Side-chain replacements in a minibinder against a bacterial PIN domain-containing protein

A helical tryptophan is the most distinctive residue of the site examined on this bacterial PIN domain-containing protein. It follows a loop bearing leucine, serine and valine, and a polar stretch of histidine, asparagine and aspartate also contributes to the site. All structures and binding effects described here were computed, and none was measured.

Target sequence: MRDVRELFVDTNVLIYATNELSVWYPSATKSLQTARQLGIDLILSPQILREYLAAATRLSISGSGLSVPKILENFHTFQAEFRLVEDNRLVLKTLGDLLEKISVSGKQIHDANLVATMLTHGIRHLLTHNTGDFTRFSAFITVLPLEVIENEP

Starting binder, 94 residues: SLGPKKLKNLILKHVKKDKKFKKIYDHYSAKLKKLKKKKKKLEVFNVFKVEFLEELEKKKSKDYDKVEKLLDKFNEDNVDDFVEILKKIGKELQ

In silico complex, binder last:
């Protein structure tokens, strides 16, 4: 953790950090707070923000989430509080190179694009609750569960 | 019907063998036991349902569809039956 300067934040962390009823809310909020206290830059991309909107509005419709106005407020807050990196042609090239090395299909392409975004911008650490989804990318990035960061001194 | 007993046994099975399921159970059983209003209980139940099903999906559990169908039967009128299921699970974990 002492060498981590930049931390890419996965969508599920944002979902949990904004839902006080969630069992993962304390861990998600503390992980983000601890990372900031350590001076770590928290990083998002347009893909993560779109995924947040999709997941949060789906939860809203099902009666288990926030109102749409609150979701939009959070969406704007994330843009103000996190550094956004670009999803550009260099990311697409990196994605193509990555897919030559790792077998992925269907919805897994979105995880590959997340990793391609990280690699393009030199970001090597990912904060996620779903560490198993990124096992196939372990040669390229370090995947950190909520428990690791929230428990840093 | 056998539905409530089947749901209890499915939840208990996963709670006994996995720390994430145990944390989900502990959190929501504690919250639901303290609530009095059915509308508030249903709100909390819906978060439990989403997060329990998410964990089943991530573990690629064959129980996903069955648990989803059983959880989908709860509404504001019968949410106390779900709270009772969680209490029975708690007794079996002791």

The binder's second helix lay against target Leu21 to Trp24. Its third helix met the same segment and also reached target Tyr16, Leu59, Ser64, Asn130 and Asp133. Each trial replaced binder residues in the best design so far and was compared with that design.

Trial 1 changed Tyr28 to Trp in the second helix. The tyrosine had rested on target Val23 and hydrogen-bonded to the backbone of Leu21 and Val23. The replacement was predicted to be strongly deleterious. No reliable bound arrangement emerged, possibly because the larger indole could not fit beside the loop.

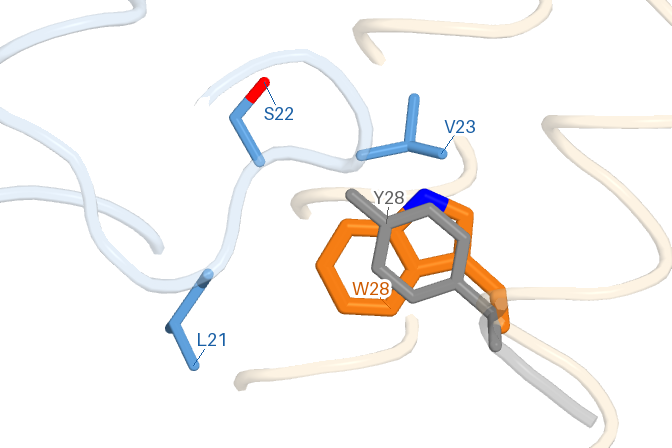
Tyr28 to Trp near target Leu21, Ser22 and Val23, with the old side chain gray, the new one orange and target residues blue. In every panel, a dashed line is a polar contact in that particular model; the description keeps to bonds found in a majority of the models.

Trial 2 combined Ile24 to Tyr with Glu51 to Asp. The isoleucine had contacted target Trp24, while the glutamate, in the third helix, hydrogen-bonded to target Ser22 and the Val23 backbone. The pair was predicted to be strongly deleterious. Tyr24 touched target Val23 and hydrogen-bonded to Trp24, but Asp51 only grazed the site, and binder Tyr28 lost its bond to Leu21. Aspartate, one carbon shorter, may have lacked the necessary reach.

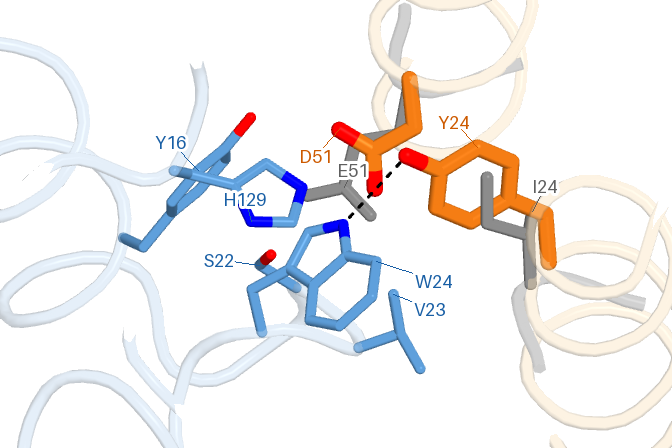
Ile24 to Tyr and Glu51 to Asp, with target Tyr16, Ser22, Val23 and Trp24.

In trial 3, Lys31 to Leu altered a second-helix residue that only brushed target Leu21. The change was predicted to be neutral and was not retained. Leucine made equally little contact, suggesting a peripheral position, although a few contacts shifted elsewhere.

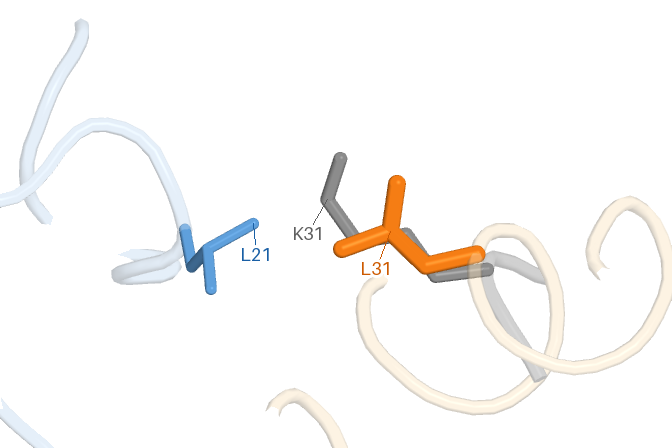
Lys31 to Leu beside target Leu21.

Trial 4 paired Val15 to Ala, in the first helix, with Lys20 to Asn, in the second. The valine had no persistent target contact, and the lysine lay against target Trp24. This combination was predicted to be beneficial and became the best design so far. Asn20 still met Trp24, Ala15 made no lasting contact, and binder Lys23 lost contact with target Val23. These contacts did not explain the gain.

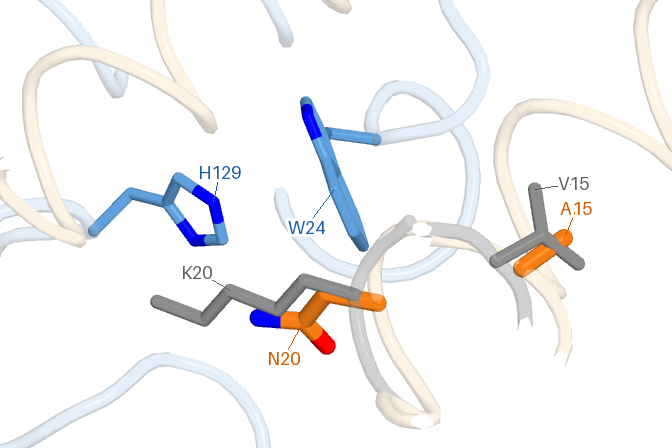
Val15 to Ala and Lys20 to Asn, with target Trp24 and His129.

Trial 5 made Glu51 to Asp together with Glu55 to Thr. Glu51 had bonded to target Ser22 and Val23, whereas Glu55, a helical turn away, only skimmed target Trp24 and His129. The result was predicted to be deleterious. Asp51 kept the Ser22 hydrogen bond but lost the one to the Val23 backbone, and Thr55 had no stable contact. Insufficient reach at position 51 was again plausible, though not isolated.

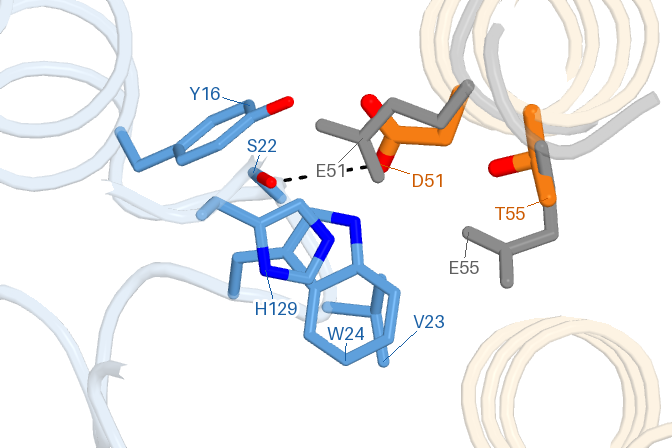
Glu51 to Asp and Glu55 to Thr near target Ser22, Val23, Trp24 and His129.

Trial 6 introduced Asn20 to Tyr, at a contact with target Trp24, and Glu51 to Trp, at the hydrogen bonds to target Ser22 and Val23. Together they were predicted to be strongly deleterious. The binder could not be placed with confidence. Loss of the carboxylate and crowding by either ring were both possible causes.

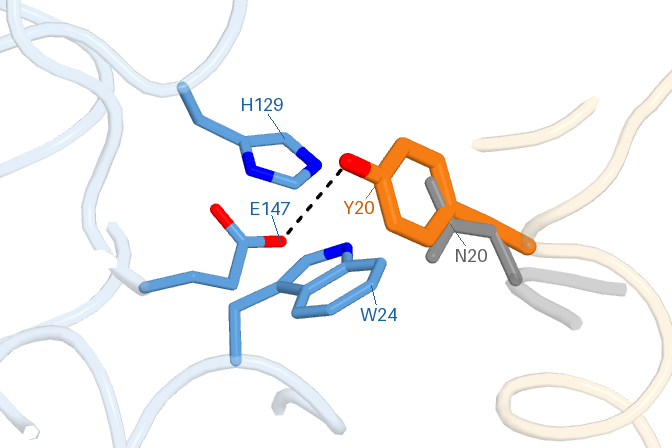
Asn20 to Tyr near target Trp24, His129 and Glu147.

Trial 7 tested Glu55 to Trp alone, at the residue that lightly touched target Trp24 and His129. It was predicted to be strongly deleterious. The indole found no lasting partner, binder Asn20 left Trp24, and Glu51 lost its bond to the Val23 backbone. The bulky ring may have disturbed how the neighboring residues sat on the target.

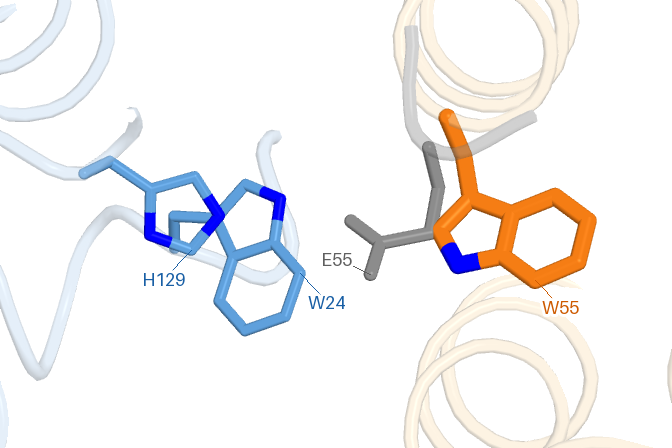
Glu55 to Trp near target Trp24 and His129.

In trial 8, His27 to Asn accompanied Tyr28 to Arg. Both original residues had hydrogen-bonded to the target Leu21 backbone and contacted Val23, and the histidine also lay against Ser22. The double replacement was predicted to be strongly deleterious, and no dependable complex was obtained. Exchanging two rings for flexible polar groups probably removed too much of the surface covering this loop.

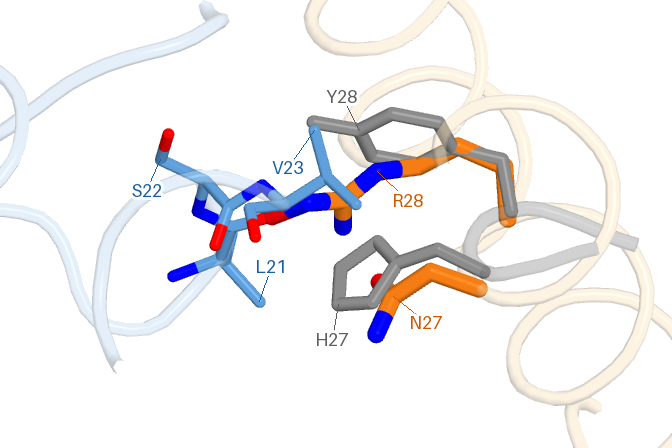
His27 to Asn and Tyr28 to Arg beside target Leu21, Ser22 and Val23.

Trial 9 changed Glu54 to Lys, reversing the charge of a third-helix residue hydrogen-bonded to target Tyr16. The effect was predicted to be deleterious. Lysine made no persistent contact, so it appeared to give up a polar interaction without supplying another.

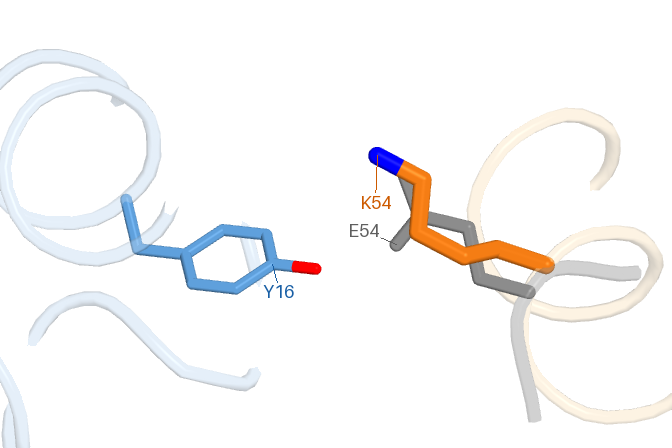
Glu54 to Lys near target Tyr16.

Trial 10 combined His27 to Val with Asn46 to His. His27 had bonded to the target Leu21 backbone and touched Ser22 and Val23, while Asn46, in the third helix, bonded to the target Ser62 backbone and touched Ser64. These replacements were predicted to be strongly deleterious. Val27, whose side chain cannot hydrogen-bond, kept only Val23, and His46 scarcely reached Ser62. Either lost backbone bond could have contributed.

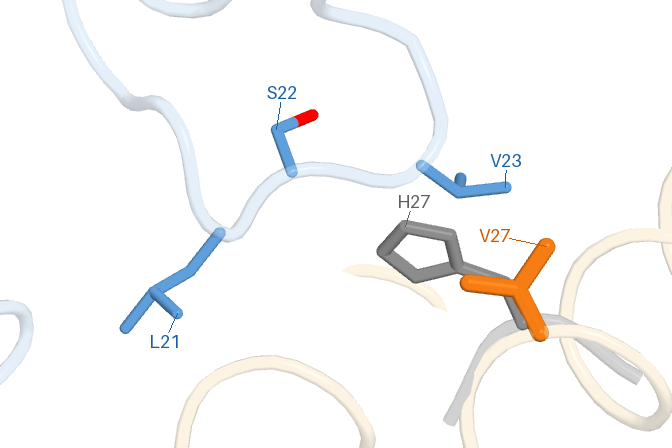
His27 to Val beside target Leu21, Ser22 and Val23.

Trial 11 made Glu55 to Phe, again at the marginal contact with target Trp24 and His129. This was predicted to be deleterious, though less so than tryptophan. Phenylalanine made no stable contact, and the same interactions of binder Asn20 and Glu51 disappeared. The shared pattern suggested that an aromatic ring here unsettled the adjacent interface.

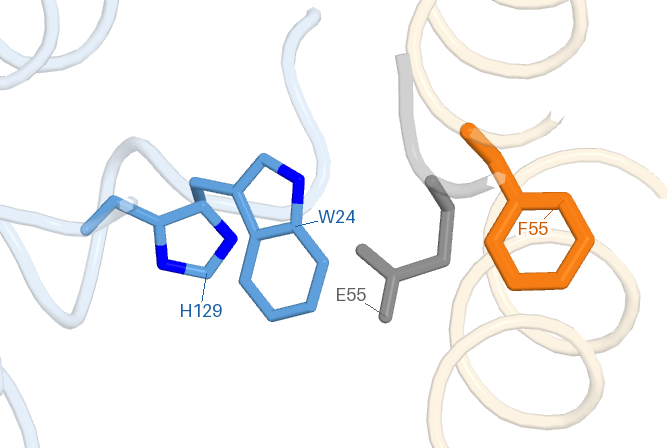
Glu55 to Phe near target Trp24 and His129.

Trial 12 repeated Tyr28 to Trp, now with Ala15 and Asn20 present and the tyrosine still bonded to the target Leu21 and Val23 backbone. Once more it was predicted to be strongly deleterious. The bound position was again uncertain, consistent with a size limit.

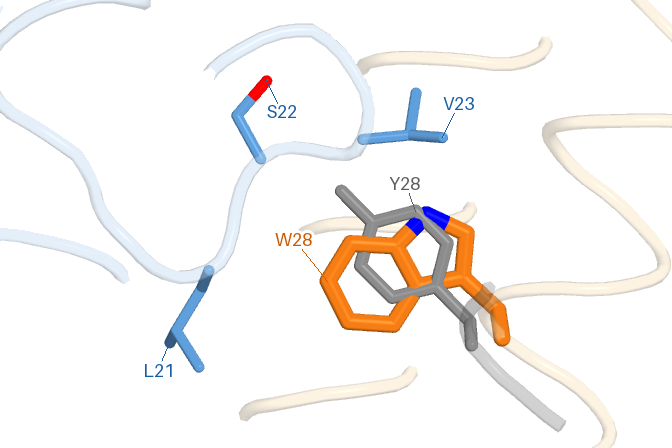
Tyr28 to Trp beside target Leu21, Ser22 and Val23.

Trial 13 joined Val50 to Phe with Glu55 to Asp in the third helix. The valine had contacted target Leu59, and the glutamate had grazed Trp24 and His129. The outcome was predicted to be strongly deleterious. Phe50 still met Leu59 and Asp55 had no lasting contact, while binder Val47 left target Ser64 and Glu51 lost its Val23 bond. The larger ring may have displaced the helix, although every replacement of Glu55 had coincided with loss of that bond.

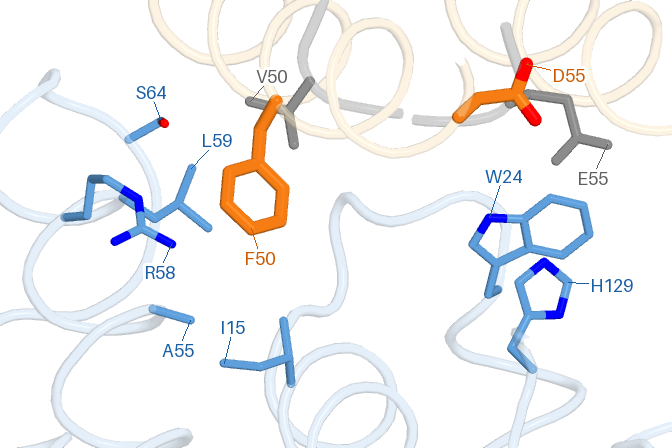
Val50 to Phe and Glu55 to Asp, with target Trp24, Leu59, Ser64 and His129.

In trial 14, Tyr28 to Phe removed the hydroxyl from the residue that bonded to the target Leu21 and Val23 backbone. The replacement was predicted to be beneficial and was carried forward. Phe28 touched those residues only lightly, so the contacts did not account for the improvement. The hydrogen bonds were evidently dispensable, perhaps because they did not repay the cost of stripping water from the hydroxyl.

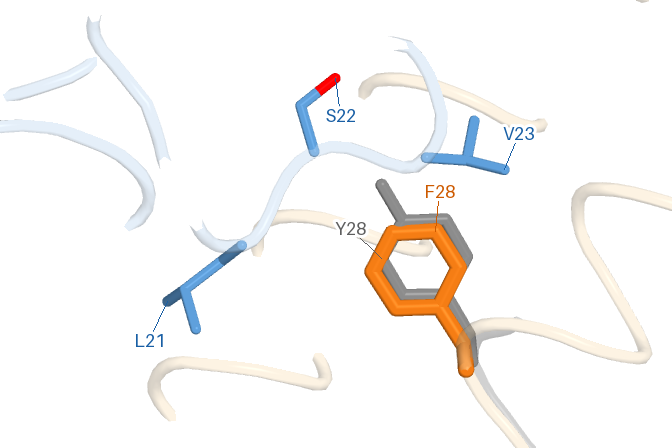
Tyr28 to Phe beside target Leu21, Ser22 and Val23.

Trial 15 combined Glu54 to Asn with Lys58 to Gln. The glutamate had hydrogen-bonded to target Tyr16 and the lysine to the target His129 backbone. The pair was predicted to be beneficial, giving a new best design so far. Asn54 bonded to target Asn130, while Gln58 lay against Asn130 and bonded to Asp133 and the Gly132 backbone. Binder Phe28 also settled on target Val23, and Glu51 on Tyr16. Amides both donate and accept hydrogen bonds, which may have suited this polar stretch, but neither replacement was tested alone.

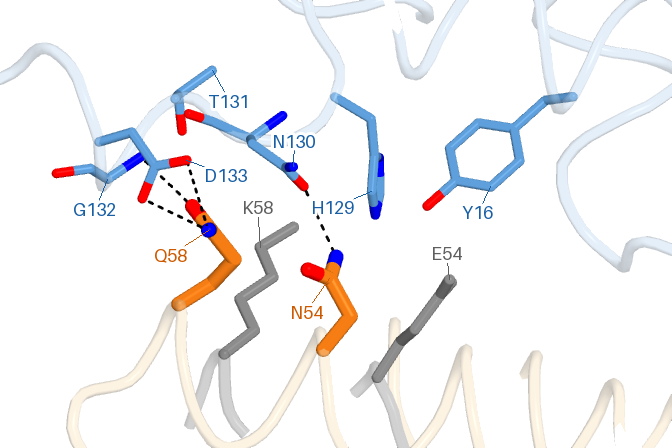
Glu54 to Asn and Lys58 to Gln, with target Tyr16, His129, Asn130, Gly132 and Asp133.

Trial 16 made Lys31 to Leu and Val47 to Arg. The lysine had brushed target Glu20 and Leu21, and the valine had rested on Leu21. This was predicted to be deleterious. Arg47 contacted target Leu59 and bonded to the Ser64 backbone instead, Leu31 remained marginal, and binder Glu51 left Tyr16. Since Leu31 alone had been neutral earlier, loss of the nonpolar valine contact was the likelier cause.

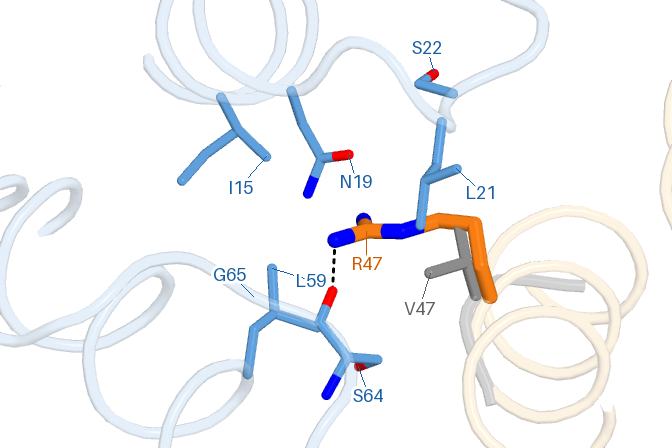
Val47 to Arg among target Leu21, Leu59 and Ser64.

Trial 17 paired His27 to Asp with Lys31 to Arg. His27 had bonded to the target Leu21 backbone and touched Ser22 and Val23, while Lys31 had little contact. The combination was predicted to be strongly deleterious. Asp27 retained only Val23. Arg31 took up a Leu21 backbone bond and binder Lys19 formed a salt bridge with target Glu147, but neither compensated, suggesting that the histidine's fit mattered as well as its hydrogen bond.

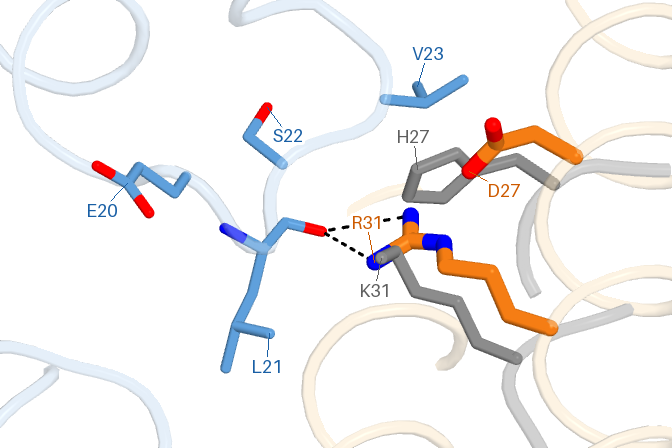
His27 to Asp and Lys31 to Arg beside target Glu20, Leu21, Ser22 and Val23.

Trial 18 made Phe28 to Tyr, at the contact with target Val23, and Gln58 to Gly, at the contacts with target Asn130, Gly132 and Asp133. The two were predicted to be deleterious. Tyr28 regained its backbone bonds, Gly58 made almost no contact, and binder Glu51 lost its Val23 bond. Tyrosine had already fared worse than phenylalanine, so any further cost of glycine, which lacks a side chain and tends to destabilize helices, remained unresolved.

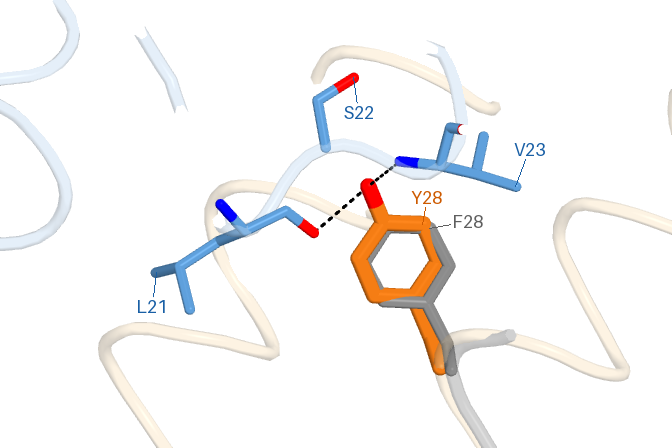
Phe28 to Tyr beside target Leu21, Ser22 and Val23.

The best design overall came from trial 15 and carried Val15 to Ala, Lys20 to Asn, Tyr28 to Phe, Glu54 to Asn and Lys58 to Gln. It was predicted to be a large improvement on the start, with a confidently modelled interface.

Final sequence: SLGPKKLKNLILKHAKKDKNFKKIYDHFSAKLKKLKKKKKKLEVFNVFKVEFLNELEQKKSKDYDKVEKLLDKFNEDNVDDFVEILKKIGKELQ

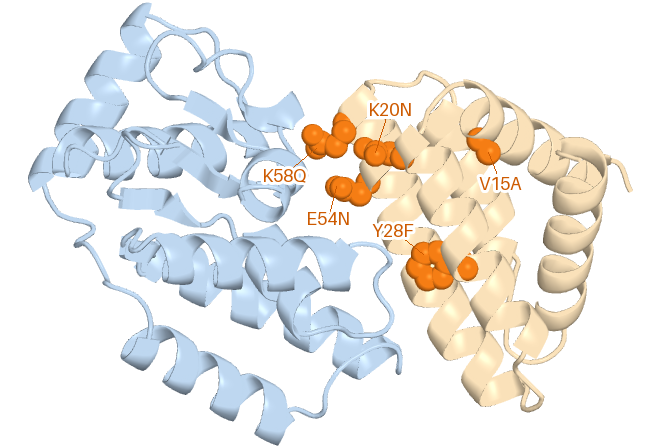
The final complex, with the target pale blue, the binder pale orange and side chains differing from the start as orange spheres.

The predictions favored close coverage of target Leu21 to Trp24. Binder Asn20, Lys23 and Ile24 lay against the tryptophan, His27 and Phe28 covered Val23, and Glu43, Val44 and Val47 met Leu21. Phenylalanine was preferred to tyrosine at position 28, and small nonpolar residues appeared suitable at 47 and 50. His27 and the full-length Glu51 supplied hydrogen bonds to the loop, and every design replacing either fared worse, although always with a second change present. Toward target His129 to Asp133, the predictions favored the amide pair Asn54 and Gln58 alongside Glu55, which bonded to His129 in the final model. The clearest replacements to avoid were tryptophan at binder position 28, lysine at 54 and aromatic residues at 55.